# An antibody Fv at the histidine loop of holo-[acyl-carrier-protein] synthase

A histidine in a glycine-rich loop is the landmark of this site on holo-[acyl-carrier-protein] synthase from Aliivibrio fischeri. Nearby helices present phenylalanines, arginines and lysines. The binder is an antibody Fv, followed here through a ranked series of variants. The structures and the effect of each substitution are all computed predictions, not measurements.

Target sequence: MAIVGLGTDIAEIERVEKALSRSGDAFAERILSQSEFEIYQELKQKGRFLAKRFAAKEAASKALGTGIAHGVTFHDFTISNDENGKPMLTLSGKALELSQKSHIANIHLTISDERHYAVATVIFES

Starting design: VH: EVQLVESGGGLVQPGGSLRLSCAASGFTFSDYAMNWVRQAPGKGLEWVSWINPNSSIIYYADSVKGRFTISRDNAKNSLSLQMNSLRDEDTAVYYCARTSKFSFGNGMDVWGQGTTVTVSS VL: DIQMTQSPSSVSASVGDRVTITCRASQGISYKLAWYQQKPGKAPKFLIYAVDFLQSGVPSRFSGSGSGTDFTLTISSLQPEDFATYYCLQTFGESYTFGGGTKVEIK

A model of the two together, with the target as the first chain:
Amino acid sequence: MAIVGLGTDIAEIERVEKALSRSGDAFAERILSQSEFEIYQELKQKGRFLAKRFAAKEAASKALGTGIAHGVTFHDFTISNDENGKPMLTLSGKALELSQKSHIANIHLTISDERHYAVATVIFES
Amino acid sequence: EVQLVESGGGLVQPGGSLRLSCAASGFTFSDYAMNWVRQAPGKGLEWVSWINPNSSIIYYADSVKGRFTISRDNAKNSLSLQMNSLRDEDTAVYYCARTSKFSFGNGMDVWGQGTTVTVSS
Amino acid sequence: DIQMTQSPSSVSASVGDRVTITCRASQGISYKLAWYQQKPGKAPKFLIYAVDFLQSGVPSRFSGSGSGTDFTLTISSLQPEDFATYYCLQTFGESYTFGGGTKVEIK
């Protein structure tokens, strides 16, 4: 087994909150998959949730090597939690195709936040 | 100050070769994907090529595929474009451009002033 | 490749006028649409990203809108420094594509 991709990203929560204030749920829908958007709609701290998902998906796309570009979209990534609350990442679409070409077998995701920032790190392992 | 400076343009005959360089300063070059974009005289902008930070993924416009090679040297903060089998339609100003890290749309936020390539007999 | 059809190719306008420029993509490009301004002899300047977000330092008279395949750049009250050529850019595909450009001229 080998590390085949590593990515990290930091998102400023206030910048995300300003985007939500300007564009509303349409901004969230650009970033969130359907299942994530359903969770988002029920939350009080929508900006913080979205900043974490933004950071996680940017980190994952960097680990693939493309960024959110060249056919890879935010909707190719879905984040959920396991029974212990650990964040889990599922790939679809173009991101899944690229992961299969790179023989990615294991995905590791961690997310942290503090007052002003959310940070995420993704490791792809063969 | 964030800056990109292109060099290596000039006059070349059809079928000839030329190597363009782009020197980066004022930012951590190895963190950014980079582009070449060109503009023929009196015409619009045409994207040419893209390279990710560690050179593991590269894309080209169909018009240059097989003839142009993008590369980068992160130790020297430089981007290069090797242009072979040049044609009249490759005559343009060539820009080096940085992909923004903070754009949701992956726009090109920093551009050089360009270097001119002229392909004529 | 995704084709970007930009219109009009040119527009004559006076200071204070509202100017609207459109781009149409040959397929859906989601939010992956940017706008650039270019003055003669200069490199393009990044104006708008993700359809409708202004780049830092861009005046509020510039705005973007649209979705899917149809996108618009609007200058609400044209200023002397706004006479330039404007380009849209899609970054959804493997290859990026600029629109053909719109020259905004004094008259």
């Amino acid at each position: 087994m080998a590390i085949v991709g590593l990515g990290t990203d930091i998102a400023e929560i206030e910048r995300v909150e300003k985007a939500l204030s300007r564009s509303g749920d349409a901004f969230a829908e650009r970033i969130l998959s359907q299942s994530e958007f359903e969770i988002y709609q029920e939350l009080k701290q929508k900006g913080r949730f979205l900043a974490k998902r933004f950071a996680a998906k940017e980190a994952a796309s960097k680990a693939l090597g493309t960024g959110i570009a060249h056919g890879v979209t935010f909707h190719d990534f879905t984040i959920s939690n396991d029974e212990n609350g650990k964040p889990m990442l599922t790939l679809s679409g173009k991101a899944l195709e690229l992961s299969q070409k790179s023989h990615i077998a294991n995905i590791h995701l961690t997310i942290s936040d503090e007052r002003h920032y959310a940070v995420a790190t993704v490791i792809f392992e063969s | 100050e964030v800056q990109l400076v292109e060099s290596g343009g000039g006059l070349v005959q059809p079928g000839g070769s030329l190597r363009l360089s782009c020197a980066a300063s004022g930012f951590t070059f190895s963190d950014y994907a980079m582009n070449w974009v060109r503009q023929a005289p009196g015409k619009g902008l045409e994207w040419v090529s893209w390279i990710n930070p560690n050179s593991s993924i590269i894309y080209y416009a169909d018009s240059v595929k097989g003839r142009f090679t993008i590369s980068r040297d992160n130790a020297k903060n430089s981007l290069s474009l090797q242009m072979n089998s040049l044609r009249d339609e490759d005559t343009a100003v060539y820009y080096c451009a940085r992909t923004s890290k903070f754009s949701f749309g992956n726009g090109m936020d920093v551009w050089g002033q360009g270097t001119t390539v002229t392909v004529s007999s | 490749d995704i084709q970007m059809t930009q219109s009009p190719s040119s527009v004559s306008a006076s200071v204070g006028d509202r100017v609207t420029i459109t781009c149409r993509a040959s397929q859906g490009i989601s939010y992956k649409l940017a706008w650039y301004q270019q003055k003669p002899g200069k490199a393009p300047k990044f104006l708008i990203y993700a359809v409708d977000f202004l780049q830092s330092g861009v005046p509020s008279r510039f705005s973007g809108s649209g979705s899917g395949t149809d996108f618009t750049l609007t200058i609400s009250s044209l200023q002397p420094e706004d006479f330039a050529t404007y380009y849209c850019l899609q970054t959804f595909g493997e290859s990026y594509t600029f629109g053909g450009g719109t020259k905004v001229e004094i008259k």

Numbering runs sequentially along each chain and follows no antibody scheme. Each design is built on the baseline, the best design so far, and compared with it.

## Heavy-chain CDR3 and the target's phenylalanines

Design 1 substitutes heavy-chain F to L at position 104 and probably comes out behind in the prediction. The original ring rests against target F27, F54 and F74. Leucine keeps the hydrophobic character but is smaller and lacks a flat face, so it may fit this patch less well. The variant has no reliable modelled pose in which to check that idea.

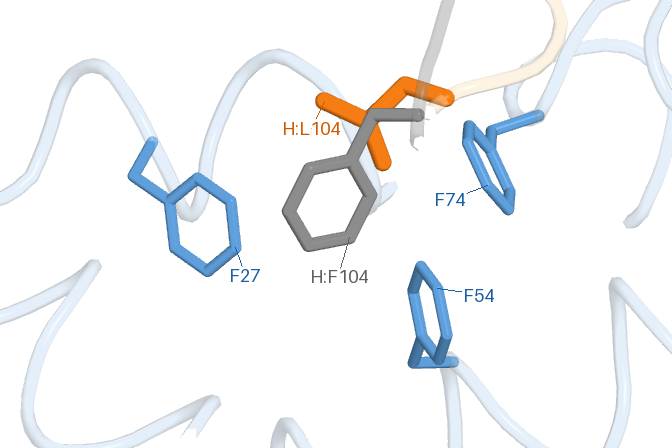
Heavy-chain F to L at position 104 beside target F27, F54 and F74, with the old side chain gray, the new one orange and target residues blue. Each close-up shows one of several predicted models, with close polar atoms joined by dashes; the text goes by what most predictions agree on, which may be fewer bonds.

## Light-chain CDR3 and its neighbors at the histidine loop

Design 2 combines heavy-chain S to P at position 103 with light-chain E to D at position 94 and Y to W at position 96. It is predicted to be deleterious. In the baseline, heavy-chain S103 has no steady partner, while light-chain Y96 lies against target H70. Light-chain E94 makes a backbone hydrogen bond to that histidine and a salt bridge to target K94. The new contacts are uncertain, and this design alone cannot apportion the loss.

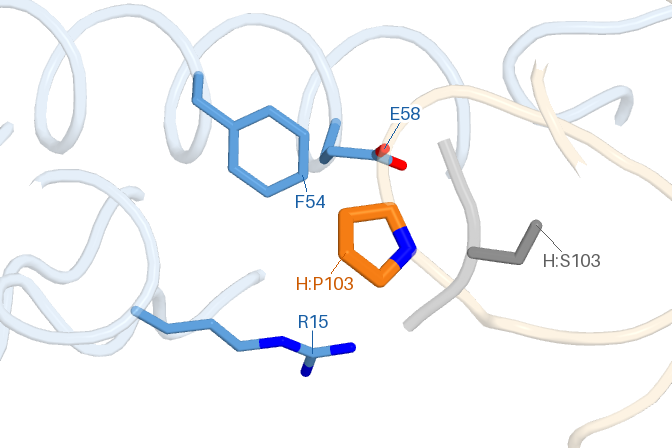
Heavy-chain S to P at position 103, near target R15, F54 and E58.

Design 3 makes only light-chain E to D at position 94, and comes out behind in the prediction. Aspartate keeps the negative charge but is one methylene shorter. No dependable pose emerges, but a reasonable inference is that the acid needs glutamate's length to reach target K94 while its backbone stays at target H70.

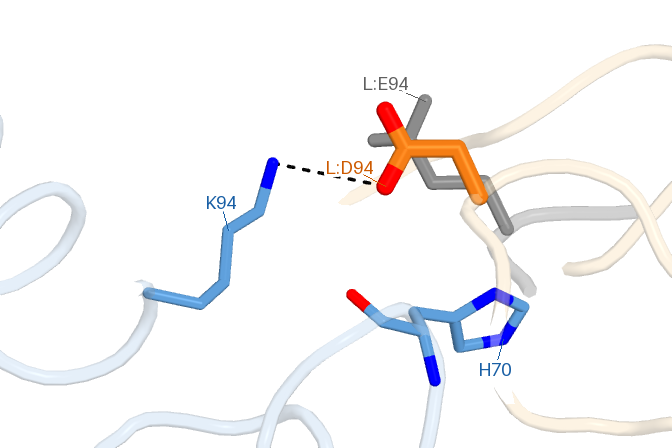
Light-chain E to D at position 94, with target H70 and K94.

Design 4 pairs heavy-chain S to P at position 103 with light-chain F to Y at position 92, a combination predicted to be deleterious. Light-chain F92 bonds to target G71 backbone to backbone, which tyrosine could also do in principle. Proline removes a backbone NH and restricts a loop's shape, so it can matter even without touching the target. The variant's placement is too uncertain to show either effect.

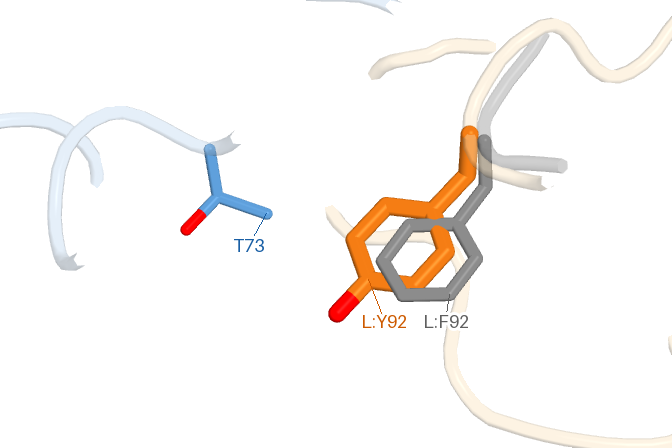
Light-chain F to Y at position 92, beside target T73.

Design 5 carries heavy-chain W to T at position 50 and Y to L at position 59, plus light-chain E to T at position 94. It falls behind in the prediction. All three original residues contact target H70, and heavy-chain W50 also meets target T66. Removing two rings and the acid that pairs with target K94 plausibly leaves the loop poorly enclosed, though the new arrangement is unresolved.

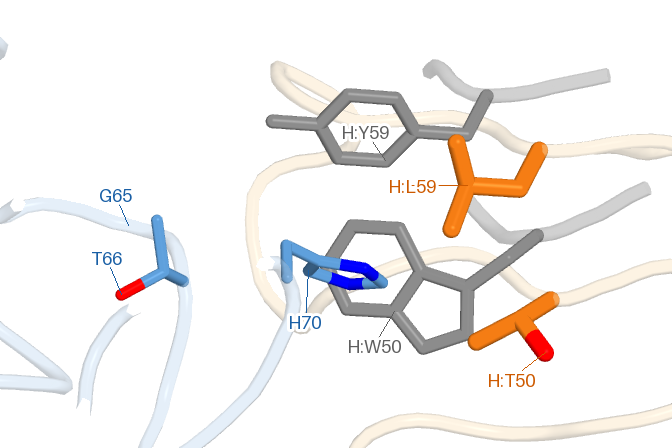
Heavy-chain W to T at position 50 and Y to L at position 59, with target G65, T66 and H70.

Design 6 joins heavy-chain S to P at position 103 to light-chain F to Y at position 92 and E to D at position 94. The set is predicted to be deleterious. The two light-chain positions normally hold adjacent target residues, G71 and H70, and the fate of those bonds is unclear. The shorter acid, unfavorable by itself, could be enough to explain the result.

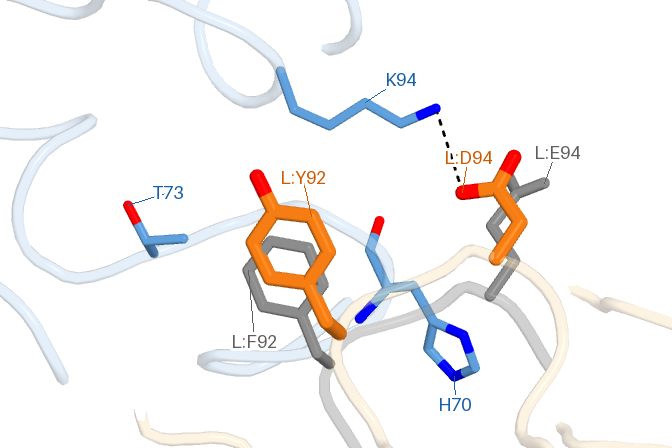
Light-chain F to Y at position 92 and E to D at position 94, with target H70, T73 and K94.

Design 7, with heavy-chain S to P at position 103 and light-chain E to D at position 94, also comes out behind in the prediction. It gives no trustworthy pose. Keeping light-chain F92 does not rescue the other two substitutions, which again fits a need to reach target K94.

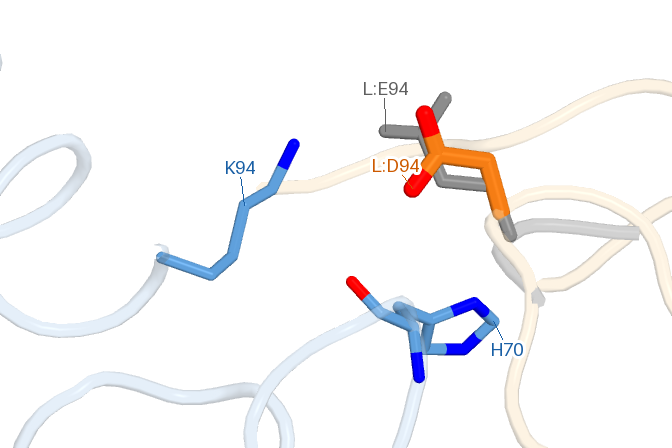
Light-chain E to D at position 94, shown against target H70 and K94.

Design 8 substitutes light-chain Y to W at position 96 alone and is predicted to be probably deleterious. The tyrosine sits against target H70. Tryptophan offers a broader ring system that may be hard to accommodate in these surroundings, although its position cannot be modelled with assurance.

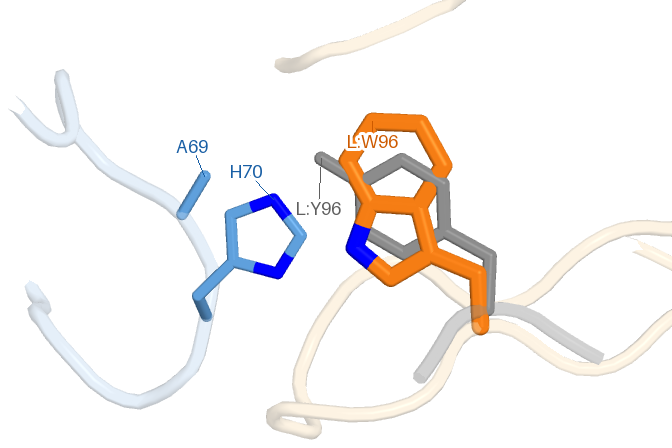
Light-chain Y to W at position 96, beside target A69 and H70.

Design 9 takes light-chain F to Y at position 92 alone and is predicted to be neutral. The original bond to target G71 uses the backbone, so an added ring hydroxyl may matter little, though the new pose is uncertain. By comparison, the proline is the likely cause of the loss in design 4. The starting design remains the baseline.

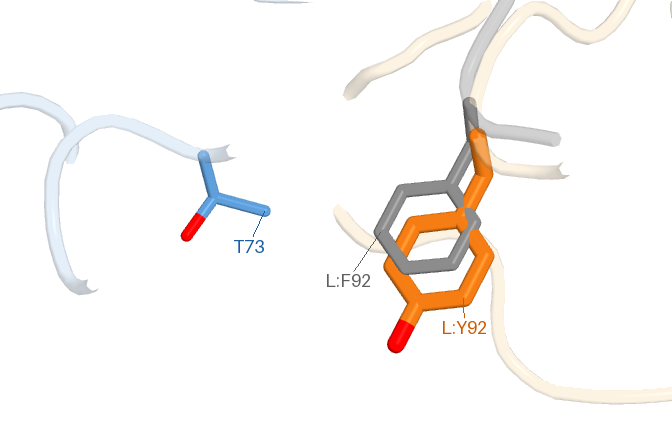
Light-chain F to Y at position 92, with target T73.

## The aromatic residues of the CDR2 loops

Design 10 combines heavy-chain W to I at position 50 with light-chain F to V at position 53, and trails the baseline in the prediction. The tryptophan covers target T66 and H70, while the phenylalanine lies on target A19 and F27. Both replacements are hydrophobic but smaller, and may leave gaps. Without a settled pose, neither can be singled out.

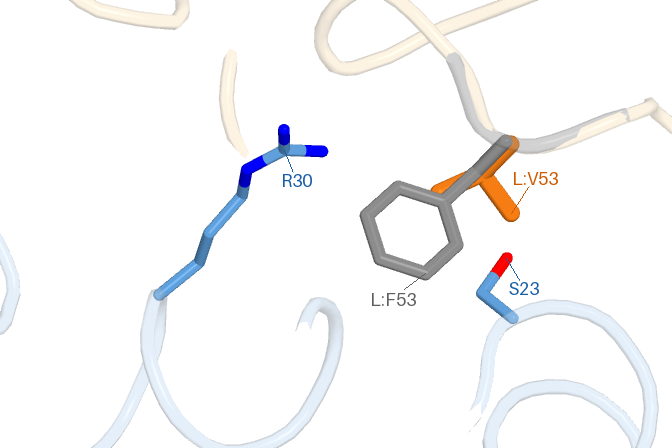
Light-chain F to V at position 53 near target S23 and R30, with the old binder laid onto the new pose.

Design 11 substitutes heavy-chain W to N at position 50, which is predicted to be deleterious. A small polar amide is unlikely to replace the indole's broad contact with target T66 and H70, and the variant cannot be placed reliably. All three designs that remove this tryptophan lose ground, suggesting that its size matters, although only this one isolates it.

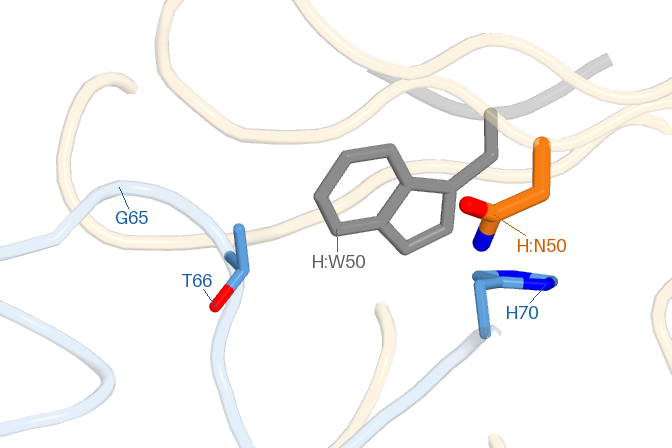
Heavy-chain W to N at position 50, with target G65, T66 and H70.

## From the phenylalanine patch to the loop's flanks

Design 12 substitutes heavy-chain F to I at position 104 and comes out ahead in the prediction. Isoleucine keeps the contacts with target F27 and F54 but gives up target F74, while light-chain F92 gains a contact with target T73. The patch evidently does not require a ring. Since leucine probably does worse than phenylalanine, shape may count for more than hydrophobicity alone: isoleucine branches closer to the backbone. This design becomes the baseline.

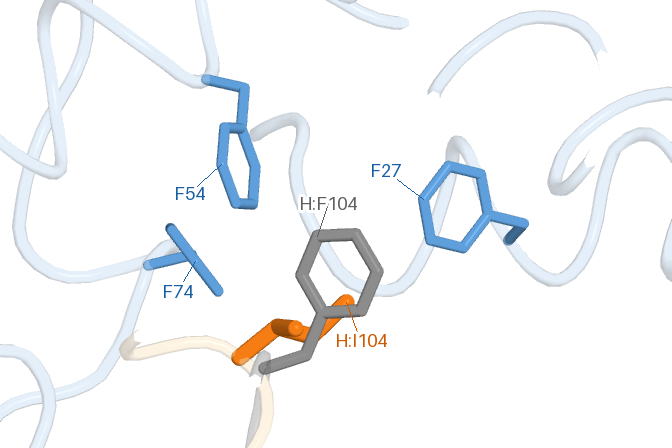
Heavy-chain F to I at position 104, among target F27, F54 and F74.

Design 13 makes light-chain E to L at position 94 and Y to Q at position 96, and lands far behind in the prediction. In the baseline, both residues hydrogen-bond to target H70, and the tyrosine also presses against it. Leucine cannot form the salt bridge to target K94, and glutamine has no aromatic face. Losing both features may explain the large drop, though the new contacts cannot be read.

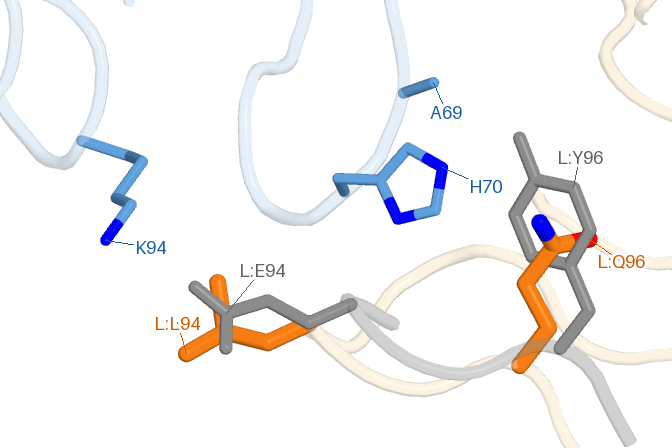
Light-chain E to L at position 94 and Y to Q at position 96, with target A69, H70 and K94.

Design 14, light-chain Y to F at position 31, is predicted to be neutral. Either ring contacts target R30 and F74, so the hydroxyl seems dispensable. Two hydrogen bonds disappear elsewhere without evident cost: heavy-chain N106 to the backbone of target I68, and light-chain Y96 to target H70. The substitution is not carried forward.

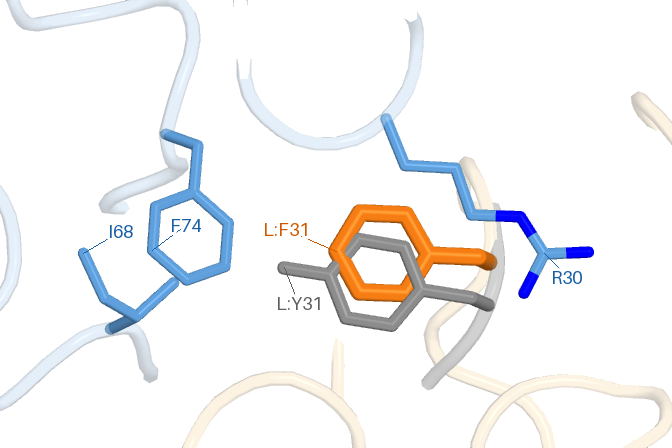
Light-chain Y to F at position 31, beside target R30, I68 and F74.

Design 15 substitutes heavy-chain N to Y at position 106 and comes out behind in the prediction. The compact asparagine hydrogen-bonds to the backbone of target I68. Tyrosine holds its polar group much farther out and may crowd the loop, but there is no firm pose to confirm this.

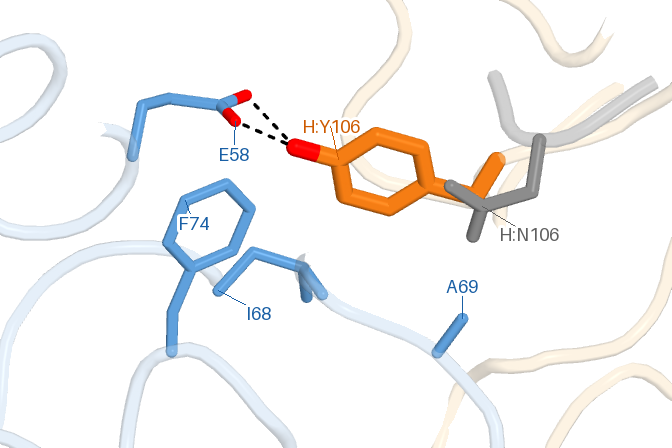
Heavy-chain N to Y at position 106, with target E58, I68, A69 and F74.

Design 16 makes heavy-chain F to Q at position 102 and is predicted to be deleterious. The phenylalanine only grazes target R15, and the glutamine's placement is uncertain. The contacts do not explain this loss.

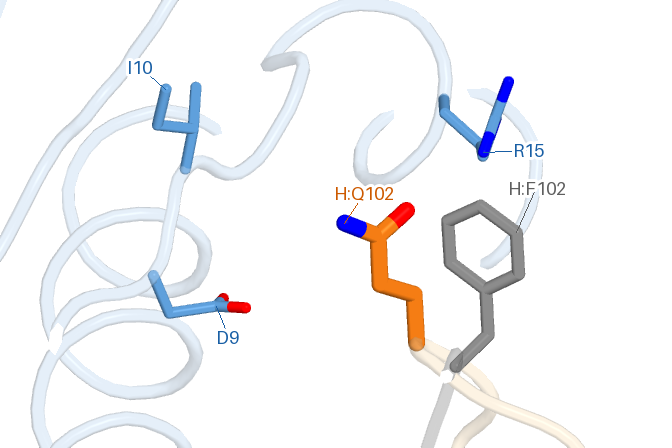
Heavy-chain F to Q at position 102, near target D9, I10 and R15.

## Both chains across the loop and helices

Design 17 combines heavy-chain I to F at position 104 with light-chain K to N at position 32 and Y to W at position 96. It comes out far ahead in the prediction, and all three substitutions enter the baseline. The contacts change little. Heavy-chain F104 meets target F27 and F54, and light-chain W96 keeps both the hydrogen bond and the packing at target H70. Light-chain N32 retains the bond to the backbone of target I68 but no longer leans on that residue.

This design differs from design 8 only at light-chain position 32, so the asparagine makes the difference when the tryptophan is present. Perhaps a short, neutral amide suits this arginine- and lysine-bearing site better than a long, positive side chain. Whether the tryptophan adds anything is not isolated.

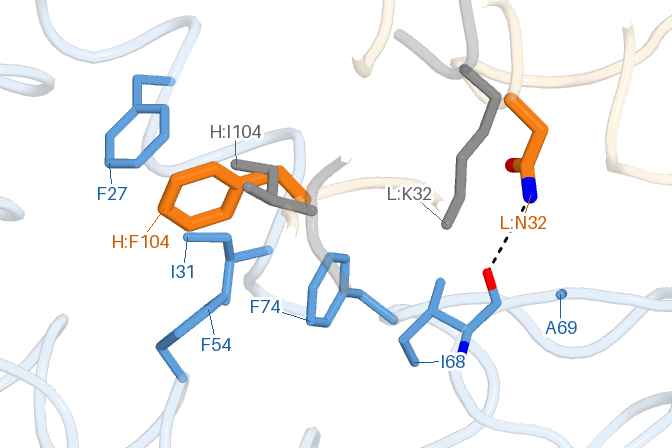
Heavy-chain I to F at position 104 and light-chain K to N at position 32, with target F27, I31, F54, I68, A69 and F74.

Design 18 combines heavy-chain I to Y at position 57 and F to M at position 104 with light-chain Y to N at framework position 49. It is predicted to be strongly deleterious. The new tyrosine extends its contacts from target G65 to T66 and L98, the methionine keeps target F54 but trades F27 for A11, and the asparagine loses a faint contact with target R15.

The whole binder also shifts. Hydrogen bonds form to target K62, R30 and F27, but heavy-chain W50 leaves target T66, heavy-chain N52 loses its bond to target G65, and light-chain A50 loses its bond to target R30. The new contacts apparently fail to compensate, and no single substitution can be blamed.

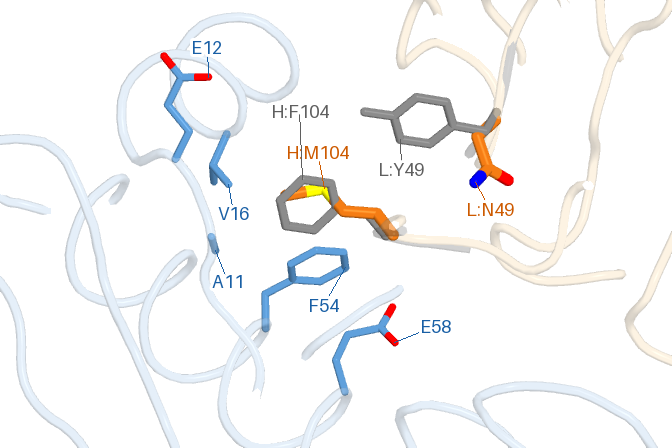
Heavy-chain F to M at position 104 and light-chain Y to N at position 49 near target A11, E12, V16, F54 and E58, with the old binder laid onto the new pose.

Design 19 pairs heavy-chain K to D at position 101 with light-chain F to Y at position 92. The pair is predicted to be beneficial and is kept. Where the lysine has no steady partner, aspartate forms a salt bridge with target K62. Light-chain Y92 preserves the backbone bonds to target H70 and G71, while losing the packing against the glycine. The charge reversal is the likelier contributor, since the tyrosine is neutral in design 9, but that comparison uses a different baseline.

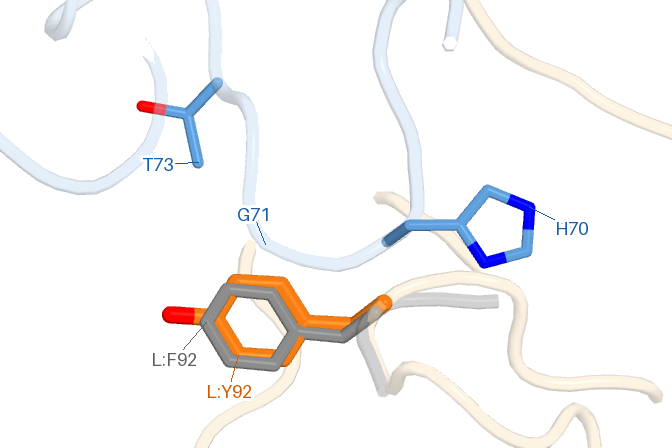
Light-chain F to Y at position 92, with target H70, G71 and T73.

## The whole interface

Design 19 is the best overall and comes out far ahead of the start in the prediction, with a confidently modelled interface. It differs from the start by heavy-chain D101 and light-chain N32, Y92 and W96.

Final design: VH: EVQLVESGGGLVQPGGSLRLSCAASGFTFSDYAMNWVRQAPGKGLEWVSWINPNSSIIYYADSVKGRFTISRDNAKNSLSLQMNSLRDEDTAVYYCARTSDFSFGNGMDVWGQGTTVTVSS VL: DIQMTQSPSSVSASVGDRVTITCRASQGISYNLAWYQQKPGKAPKFLIYAVDFLQSGVPSRFSGSGSGTDFTLTISSLQPEDFATYYCLQTYGESWTFGGGTKVEIK

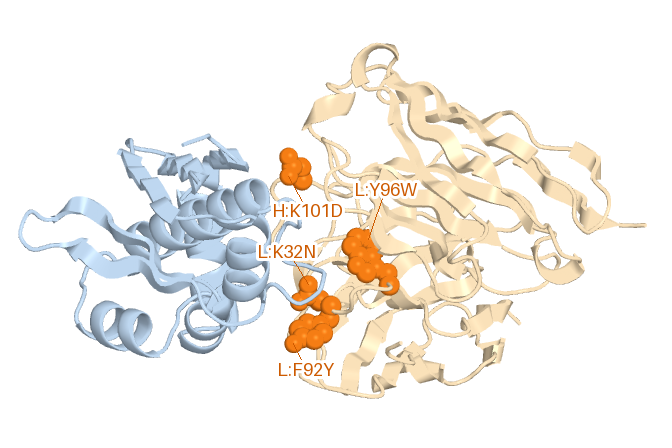
The whole final complex, with the target pale blue, the binder pale orange and the side chains that differ from the start as orange spheres.

The predictions favor an aromatic enclosure for target H70, built from heavy-chain W50 and Y59 and a ring at light-chain position 96, with backbone hydrogen bonds from light-chain positions 91 to 94. Compact amides suit the target loop's backbone: heavy-chain N52 at target G65, and heavy-chain N106 and light-chain N32 at target I68.

On the helices, they favor phenylalanine or isoleucine at heavy-chain position 104 against target F27 and F54, with light-chain F53 also covering target F27. Acids meet the positive charges: heavy-chain D101 at target K62, light-chain D52 at target R30, and light-chain E94 at target K94.

The predictions argue against shortening light-chain E94, shrinking heavy-chain W50, or placing glutamine at 102, proline at 103 or tyrosine at 106 in the heavy chain. They also favor judging substitutions in context, since light-chain W96 is probably unfavorable alone yet belongs to the best design.